# Substitutions in a nanobody modelled against a BART domain-containing protein

The target was a BART domain-containing protein from Bacteroidota, possibly a single domain of it.

Target sequence: MIVVKVTYSVHDDYVHMNKKMIESFLKDFRKLDGTQFLYTILQGGESNTFVHISQYKNKEIQDQLLRIPSFVLFQEQRDKNLAVEPKIEFMNFIGSSNDPF

Starting nanobody, numbered sequentially like the target: EVQLVESGGGLVQAGGFLRLSCELRGSVFSAYGMAWFRQAPGKEREFVAGMFFDAIYAEFVKGRFTISRDNAKSTVYLQMSSLKPEDTAIYFCARSRSYYSVSPTTDYAYWGRGTQVTVSS

Folding the sequences together gives this model.
Amino acid sequence: MIVVKVTYSVHDDYVHMNKKMIESFLKDFRKLDGTQFLYTILQGGESNTFVHISQYKNKEIQDQLLRIPSFVLFQEQRDKNLAVEPKIEFMNFIGSSNDPF
Amino acid sequence: EVQLVESGGGLVQAGGFLRLSCELRGSVFSAYGMAWFRQAPGKEREFVAGMFFDAIYAEFVKGRFTISRDNAKSTVYLQMSSLKPEDTAIYFCARSRSYYSVSPTTDYAYWGRGTQVTVSS
């Protein structure tokens, strides 16, 4: 299992569009086999800060998601609108409670 | 505009040393995987080394080359030692399309124009 945490901030005037781009690529991610990955996006205490936590069964599944055109477009636009450069952390999975909301 | 500018190539005798540099201009550097490829005349471009946090090397490198990066300078380096005539090629710098991705098969979005390395016997 591969686990990645990405933390970044966008300019305040881009926050709305960043959420729109996220909704767009999530629609495409939902067409994939959801048993192979989990992609979670959180907004931080500051409204312009975002945290992406992604979990992939393996490298091949990760590469598949990273190549999706809507995700590629999201990254290209985010890069032009960064207020704080991304912090990337590779993590080891310990466990989850399997809780539904 | 995103640009990759390689330098440090040249002519060297077998057994010699070179240090290649590649500066990324016009984009975020620290979040991306960086790689070196090479292409000899009449051959396909081949992966040499890549790095995000950790380094990955092609098998033919066999400990002779070291990739490193300096995020403050937006620069990736290839320290080449024990050079052989078969290392003669144009060396290209590349940046991954996606954050942190780096491997021989990663999709690389941006490429430098290359720097010539020539190793004489």
């Amino acid at each position: 299992m591969i686990v990645v945490k990405v933390t970044y901030s966008v300019h305040d005037d881009y926050v709305h569009m960043n959420k729109k781009m996220i909704e767009s690529f999530l629609k495409d991610f939902r067409k994939l086999d959801g048993t192979q990955f989990l992609y979670t996006i959180l907004q931080g205490g500051e409204s312009n800060t975002f945290v992406h936590i992604s979990q992939y069964k393996n490298k091949e599944i990760q590469d598949q998601l990273l190549r999706i055109p809507s995700f590629v477009l999201f990254q290209e636009q985010r890069d032009k609108n960064l207020a704080v450069e991304p912090k990337i952390e590779f993590m080891n999975f310990i466990g989850s409670s399997n809780d539904p909301f | 505009e995103v640009q990759l500018v390689e330098s440090g190539g040249g002519l060297v005798q077998a057994g010699g040393f070179l240090r290649l540099s590649c500066e990324l201009r016009g984009s975020v550097f620290s979040a991306y995987g960086m790689a070196w490829f090479r292409q000899a005349p009449g051959k396909e471009r081949e992966f040499v080394a890549g790095m995000f946090f950790d380094a990955i090397y092609a098998e033919f490198v066999k400990g002779r080359f070291t990739i490193s990066r300096d995020n403050a300078k937006s620069t990736v380096y290839l320290q080449m030692s024990s050079l052989k005539p078969e290392d003669t090629a144009i060396y290209f710098c590349a940046r991954s399309r996606s954050y942190y991705s780096v491997s021989p098969t990663t999709d690389y979005a941006y490429w430098g124009r290359g720097t010539q390395v020539t190793v004489s016997s």

All structures and outcomes described here were model-based predictions, and none was tested experimentally.

## CDR1 and CDR3 around the target's D79

The first variant combined V to L at position 28 in CDR1 with Y to E at position 99 in CDR3. Its predicted effect on binding, judged against the starting design, was an improvement. V28 had only grazed the target, whereas the longer leucine packed against the target's D79, E85 and P86. Y99 had lain against the target's R78, D79, P86 and I88, hydrogen-bonding to D79. E99 instead formed a salt bridge with R78, hydrogen-bonded to Q75 and packed against Q75 and I88, although it brought a like charge near D79. Either substitution could have supplied the gain, and both were kept in the incumbent, the best design so far.

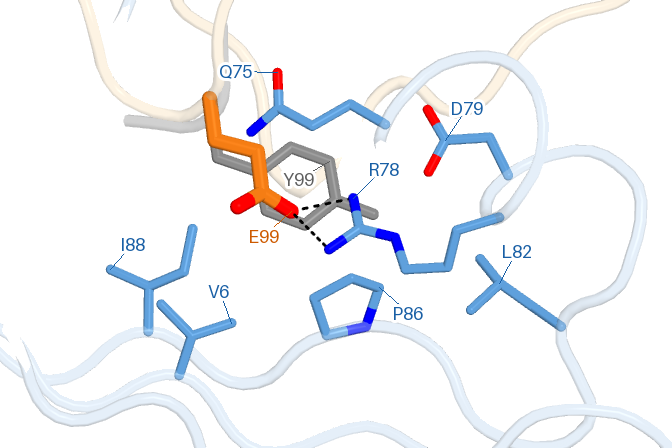
Y to E at position 99 near the target's Q75, R78, D79 and I88, with the old side chain gray, the new one orange and target residues blue. Throughout, dashed lines are the polar contacts of just the one model drawn; only those that persist from model to model count as bonds in the text.

Substituting Y to H at position 32 in CDR1 and Y to W at position 100 in CDR3 severely compromised predicted affinity. Y32 had packed against and hydrogen-bonded to the target's D79, while Y100 had rested on the target's hydrophobic V4, L66, I88 and F90 and hydrogen-bonded to Q62. The variant could not be placed reliably on the target, so neither substitution could be singled out. Both were discarded.

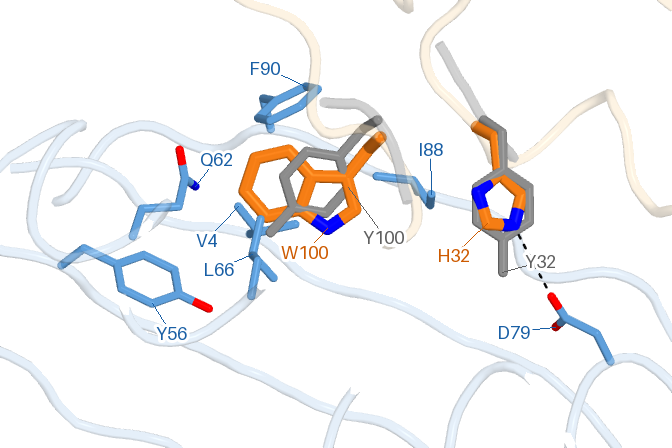
Y to W at position 100 and Y to H at position 32, with the target's V4, Q62, L66, D79, I88 and F90.

With L to T at position 28, modelled recognition of the target was much poorer. Threonine hydrogen-bonded to the target's D79 and still touched E85, but no longer packed against D79 or P86. The new bond apparently could not replace leucine's nonpolar bulk, and L28 stayed.

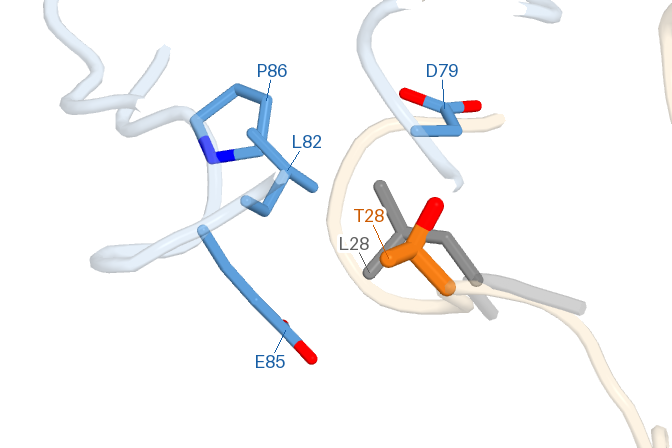
L to T at position 28, beside the target's D79, E85 and P86.

## The helical face and its neighbouring loop

The computed effect of S to A at position 98 and S to K at position 101, both in CDR3, was an improvement on the incumbent. Alanine gave up serine's hydrogen bond to the backbone of the target's L66 but still packed against that residue. S101 had made no persistent contact, whereas the long, positive lysine lay along the target's L66, hydrogen-bonded to Q62 and formed a salt bridge with D63. The binder's Y32 also gained packing against the target's Q75. The pair was carried forward, with the credit undivided.

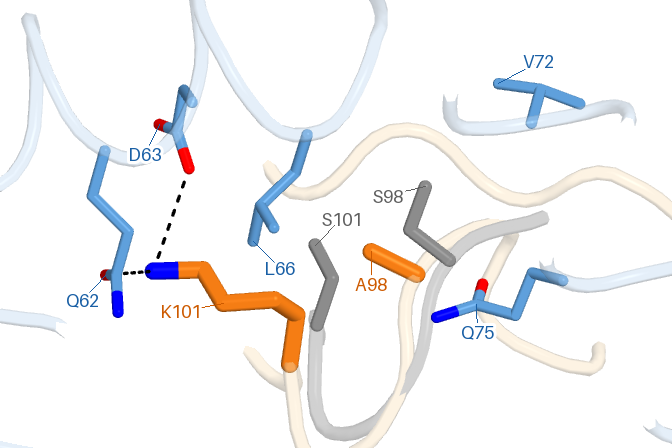
S to K at position 101 and S to A at position 98, near the target's Q62, D63 and L66.

Pairing L to S at position 28 with F to W at position 53 in CDR2 sharply lowered predicted affinity. Serine touched the target's D79 and hydrogen-bonded to E85, but left P86. Tryptophan reached the target's I88 as well as F90, which F53 had already contacted, and several contacts shifted elsewhere. The loss resembled that with T28, although tryptophan may have contributed. Neither was retained.

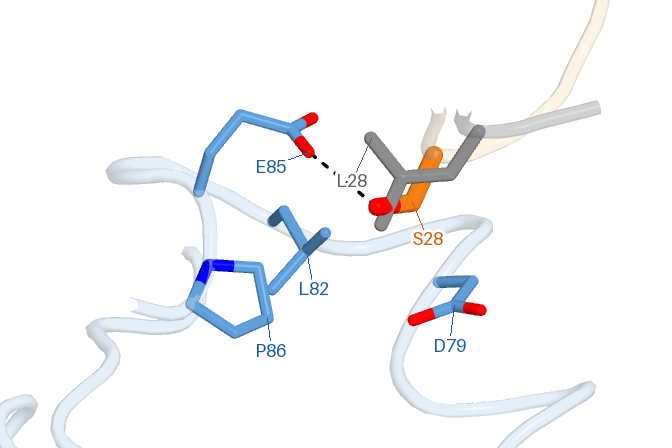
L to S at position 28, beside the target's D79, E85 and P86.

In the variant with Y to S at position 32, predicted recognition was far poorer, and no dependable binding mode emerged. Tyrosine had packed against the target's Q75 and D79 and hydrogen-bonded to D79. Serine also carries a hydroxyl, so the ring's reach and packing surface probably mattered. Y32 remained.

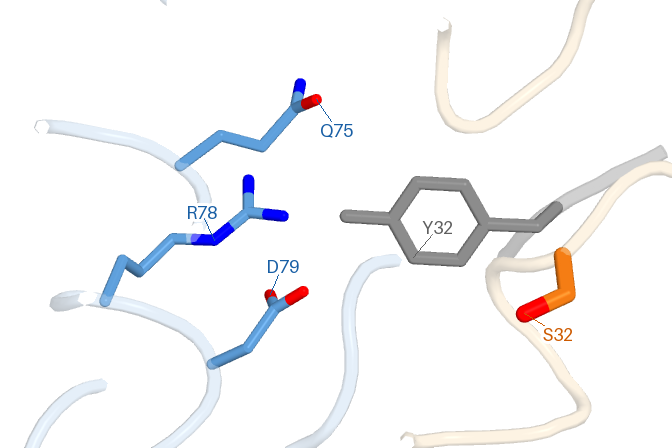
Y to S at position 32, overlaid on the earlier design's pose near the target's Q75, R78 and D79.

## CDR3 between the helices and the strands

The modelled effect of R to L at position 97 in CDR3 was an improvement in binding. Arginine had packed against the target's V72. Leucine packed against both V72 and R67, and its backbone hydrogen-bonded to the target's Q75. The binder's D107 gained a salt bridge with R67, and its E99 no longer sat close to the target's D79. Removing a positive charge near R67 plausibly helped, as did offering V72 a nonpolar partner. This variant became the incumbent.

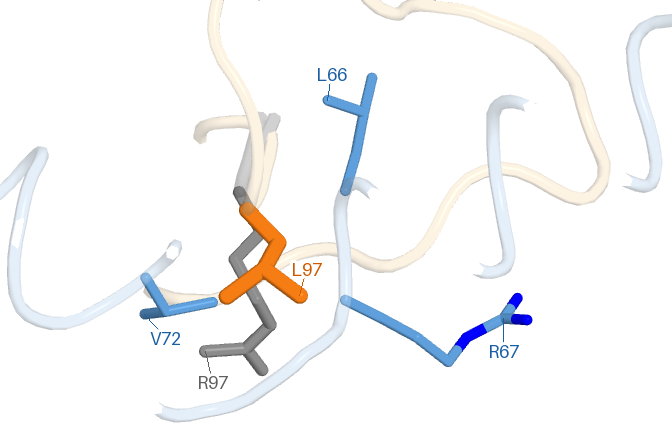
R to L at position 97, near the target's L66, R67 and V72.

Reverting K to S at position 101 compromised predicted affinity. Serine only brushed the target's K59 and D63, giving up the salt bridge with D63, the hydrogen bond to Q62 and the packing against Q62 and L66. This isolated a contribution from lysine, probably through both length and charge, and K101 was kept.

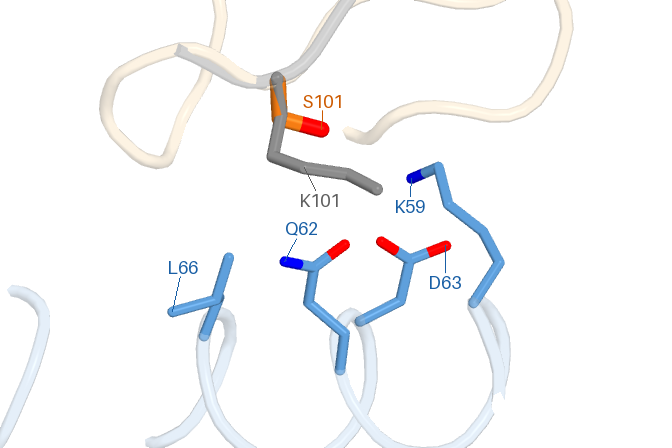
K to S at position 101, near the target's K59, Q62, D63 and L66.

With Y to T at position 100, computed recognition was much poorer. Threonine hydrogen-bonded to the target's K59 and Q62 but abandoned V4, L66, I88 and F90, while the binder's E99 and K101 also lost hydrogen bonds. Polar contacts seemed a poor exchange for a ring covering this hydrophobic patch, and Y100 stayed.

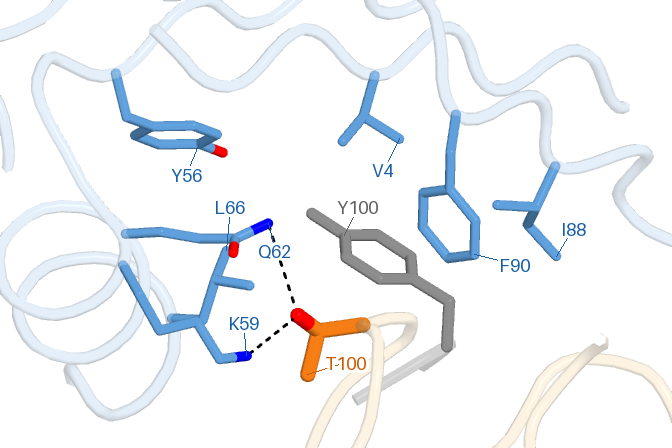
Y to T at position 100, with the target's V4, K59, Q62, L66, I88 and F90.

The predicted effect of L to Y at position 97 with K to V at position 101 was a large reduction in binding. Tyrosine preserved leucine's contacts, but the short, uncharged valine kept none of lysine's. The binder's E99 lost its salt bridge with the target's R78, and its D107 came near the like-charged D63 of the target. Losing lysine probably explained part of the decline, though tyrosine's share was unknown. The incumbent stood.

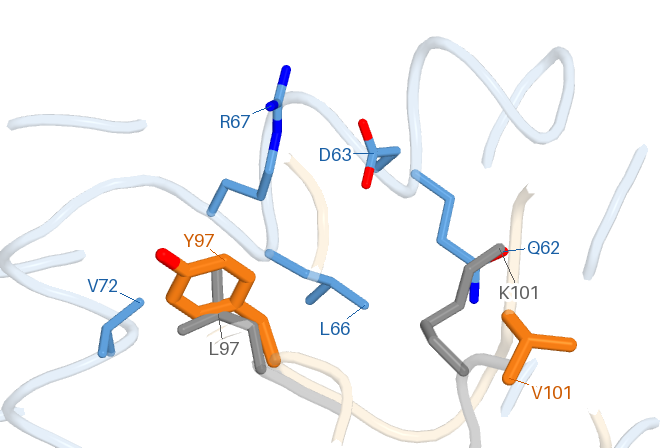
L to Y at position 97 and K to V at position 101, near the target's Q62, D63, L66, R67 and V72.

Combining A to V at position 31 in CDR1 with Y to F at position 100 greatly weakened modelled affinity. Valine added the target's I88 to alanine's contact with P86. Phenylalanine still covered the hydrophobic patch but, lacking a hydroxyl, merely packed against the target's Q62. The missing hydrogen bond or crowding by valine could have been responsible, and both substitutions were dropped.

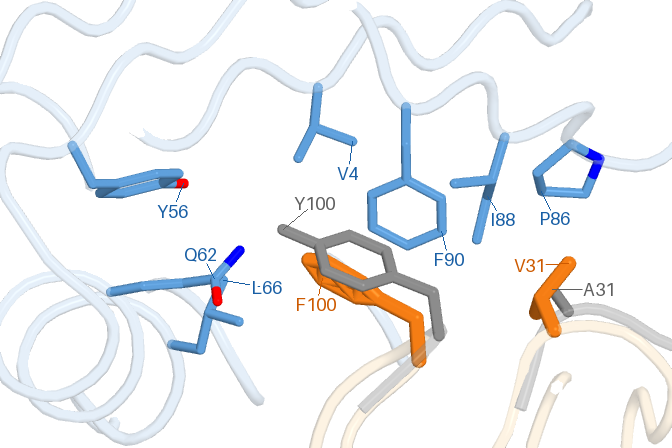
Y to F at position 100 and A to V at position 31, with the target's V4, Q62, L66, P86, I88 and F90.

## Contacts around the target's E85 and R67

In the variant with S to Y at position 30 in CDR1, predicted recognition was far poorer. Serine's hydrogen bond to the target's E85 gave way to glancing contact with E85 and P86, and the binder's A31 came off P86. The ring may have been too large to position its hydroxyl as serine had, and S30 was retained.

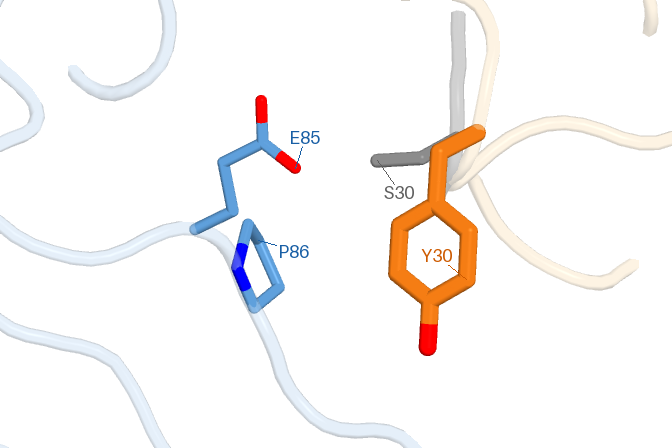
S to Y at position 30, beside the target's E85 and P86.

The computed effect of D to W at position 107 in CDR3 was roughly neutral. Packing against the target's R67 replaced the salt bridge with it. Aromatic rings can associate favorably with arginine, which may have made this an even exchange. The incumbent kept D107.

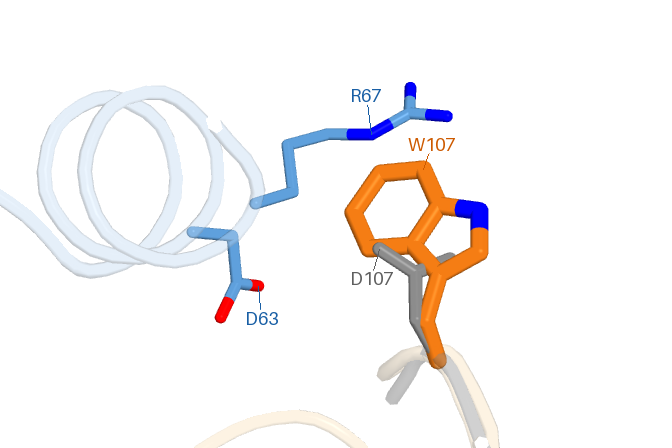
D to W at position 107, near the target's D63 and R67.

Substituting L to F at position 28 together with L to Y at position 97 severely compromised predicted affinity. Phenylalanine kept leucine's partners and added the target's L82. Tyrosine kept the backbone hydrogen bond to the target's Q75 but lost the packing against R67 and V72. That loss was a possible cause, although a poor fit of F28 could not be excluded. Both leucines stayed.

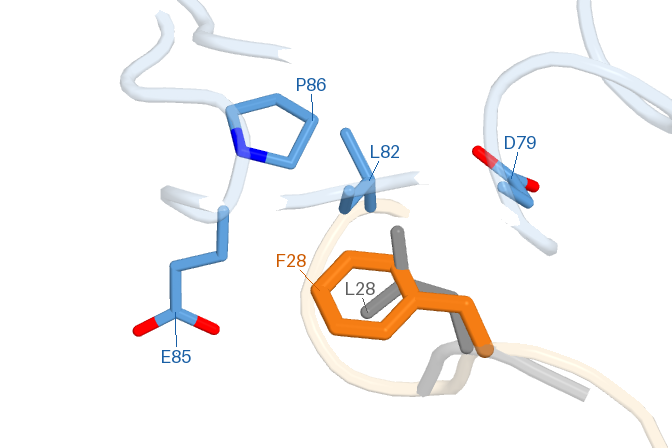
L to F at position 28, beside the target's D79, L82, E85 and P86.

With S to D at position 30 and R to K at position 95 in CDR3, modelled recognition was much poorer, and the binder's placement was uncertain. Aspartate put a negative charge where serine had hydrogen-bonded to the target's acidic E85, making repulsion plausible. R95 had made no lasting target contact but might have supported its own loop. Neither substitution was adopted.

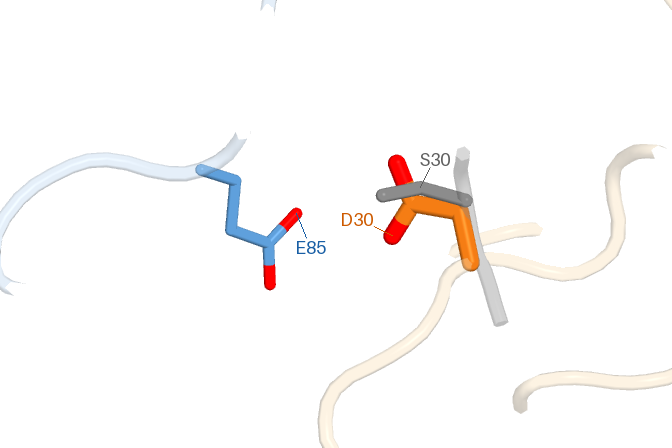
S to D at position 30, overlaid on the earlier design's pose near the target's E85.

The predicted effect of reverting A to S at position 98 was a large reduction in binding. Alanine had packed against the target's L66, whereas the variant yielded no trustworthy arrangement. Serine had been accommodated here in earlier designs, so the preference apparently depended on the surrounding substitutions, and the contacts did not explain it. A98 remained.

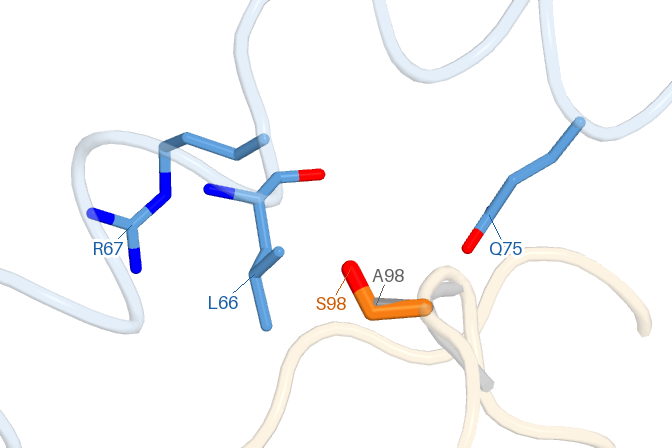
A to S at position 98, overlaid on the earlier design's pose near the target's L66, R67 and Q75.

The L to T substitution at position 28, now made in the current incumbent, again compromised predicted affinity, though less severely. Threonine hydrogen-bonded to the target's D79 but lost all of leucine's packing against D79, E85 and P86, once more suggesting that nonpolar coverage mattered more. L28 was kept.

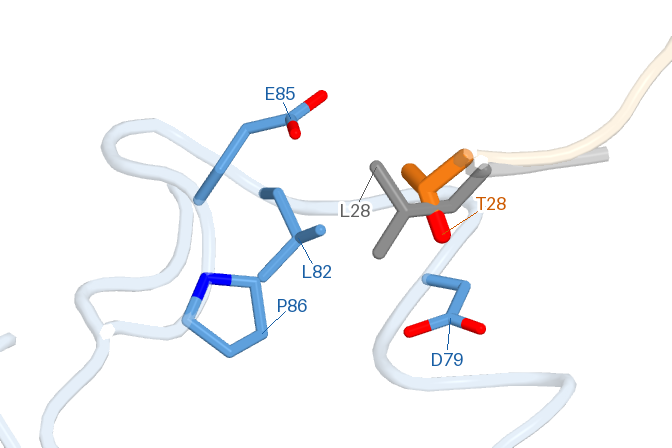
L to T at position 28, with the target's D79, L82, E85 and P86.

## The interface as a whole

The best design carried V to L at position 28, R to L at position 97, S to A at position 98, Y to E at position 99 and S to K at position 101. It was predicted to bind far better than the starting design, with a confidently modelled interface.

Final sequence: EVQLVESGGGLVQAGGFLRLSCELRGSLFSAYGMAWFRQAPGKEREFVAGMFFDAIYAEFVKGRFTISRDNAKSTVYLQMSSLKPEDTAIYFCARSLAEYKVSPTTDYAYWGRGTQVTVSS

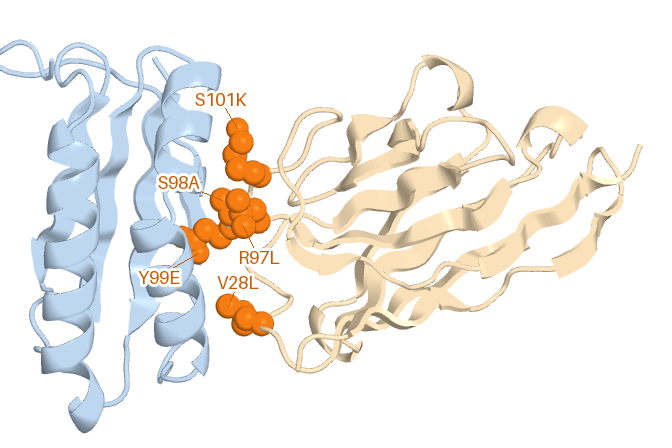
The final complex, with the target pale blue, the binder pale orange and side chains that differ from the start as orange spheres.

The predictions favored aromatic cover for the target's hydrophobic patch, with Y100 spanning V4, L66, I88 and F90 while hydrogen-bonding to Q62. The binder's F52 and F53 also lay on I88 and F90, although neither was varied alone. Along the target's helices, they favored a nonpolar L97 against R67 and V72, a small A98 against L66 and a long, positive K101 reaching Q62 and D63. The binder's E99 complemented the target's R78 but was never assessed separately, and position 107 accepted either aspartate or tryptophan beside R67.

In CDR1, the predictions favored leucine at position 28 over the target's D79, E85 and P86, a small hydrogen-bonding serine at position 30 facing E85, and tyrosine at position 32 reaching D79. They disfavored small polar replacements at positions 28, 32, 98, 100 and 101, a bulky ring at position 30 and, less certainly, a negative charge at position 30 or aromatic residues at positions 28 and 97. At positions 28 and 100 in particular, a new hydrogen bond was not predicted to make up for lost packing.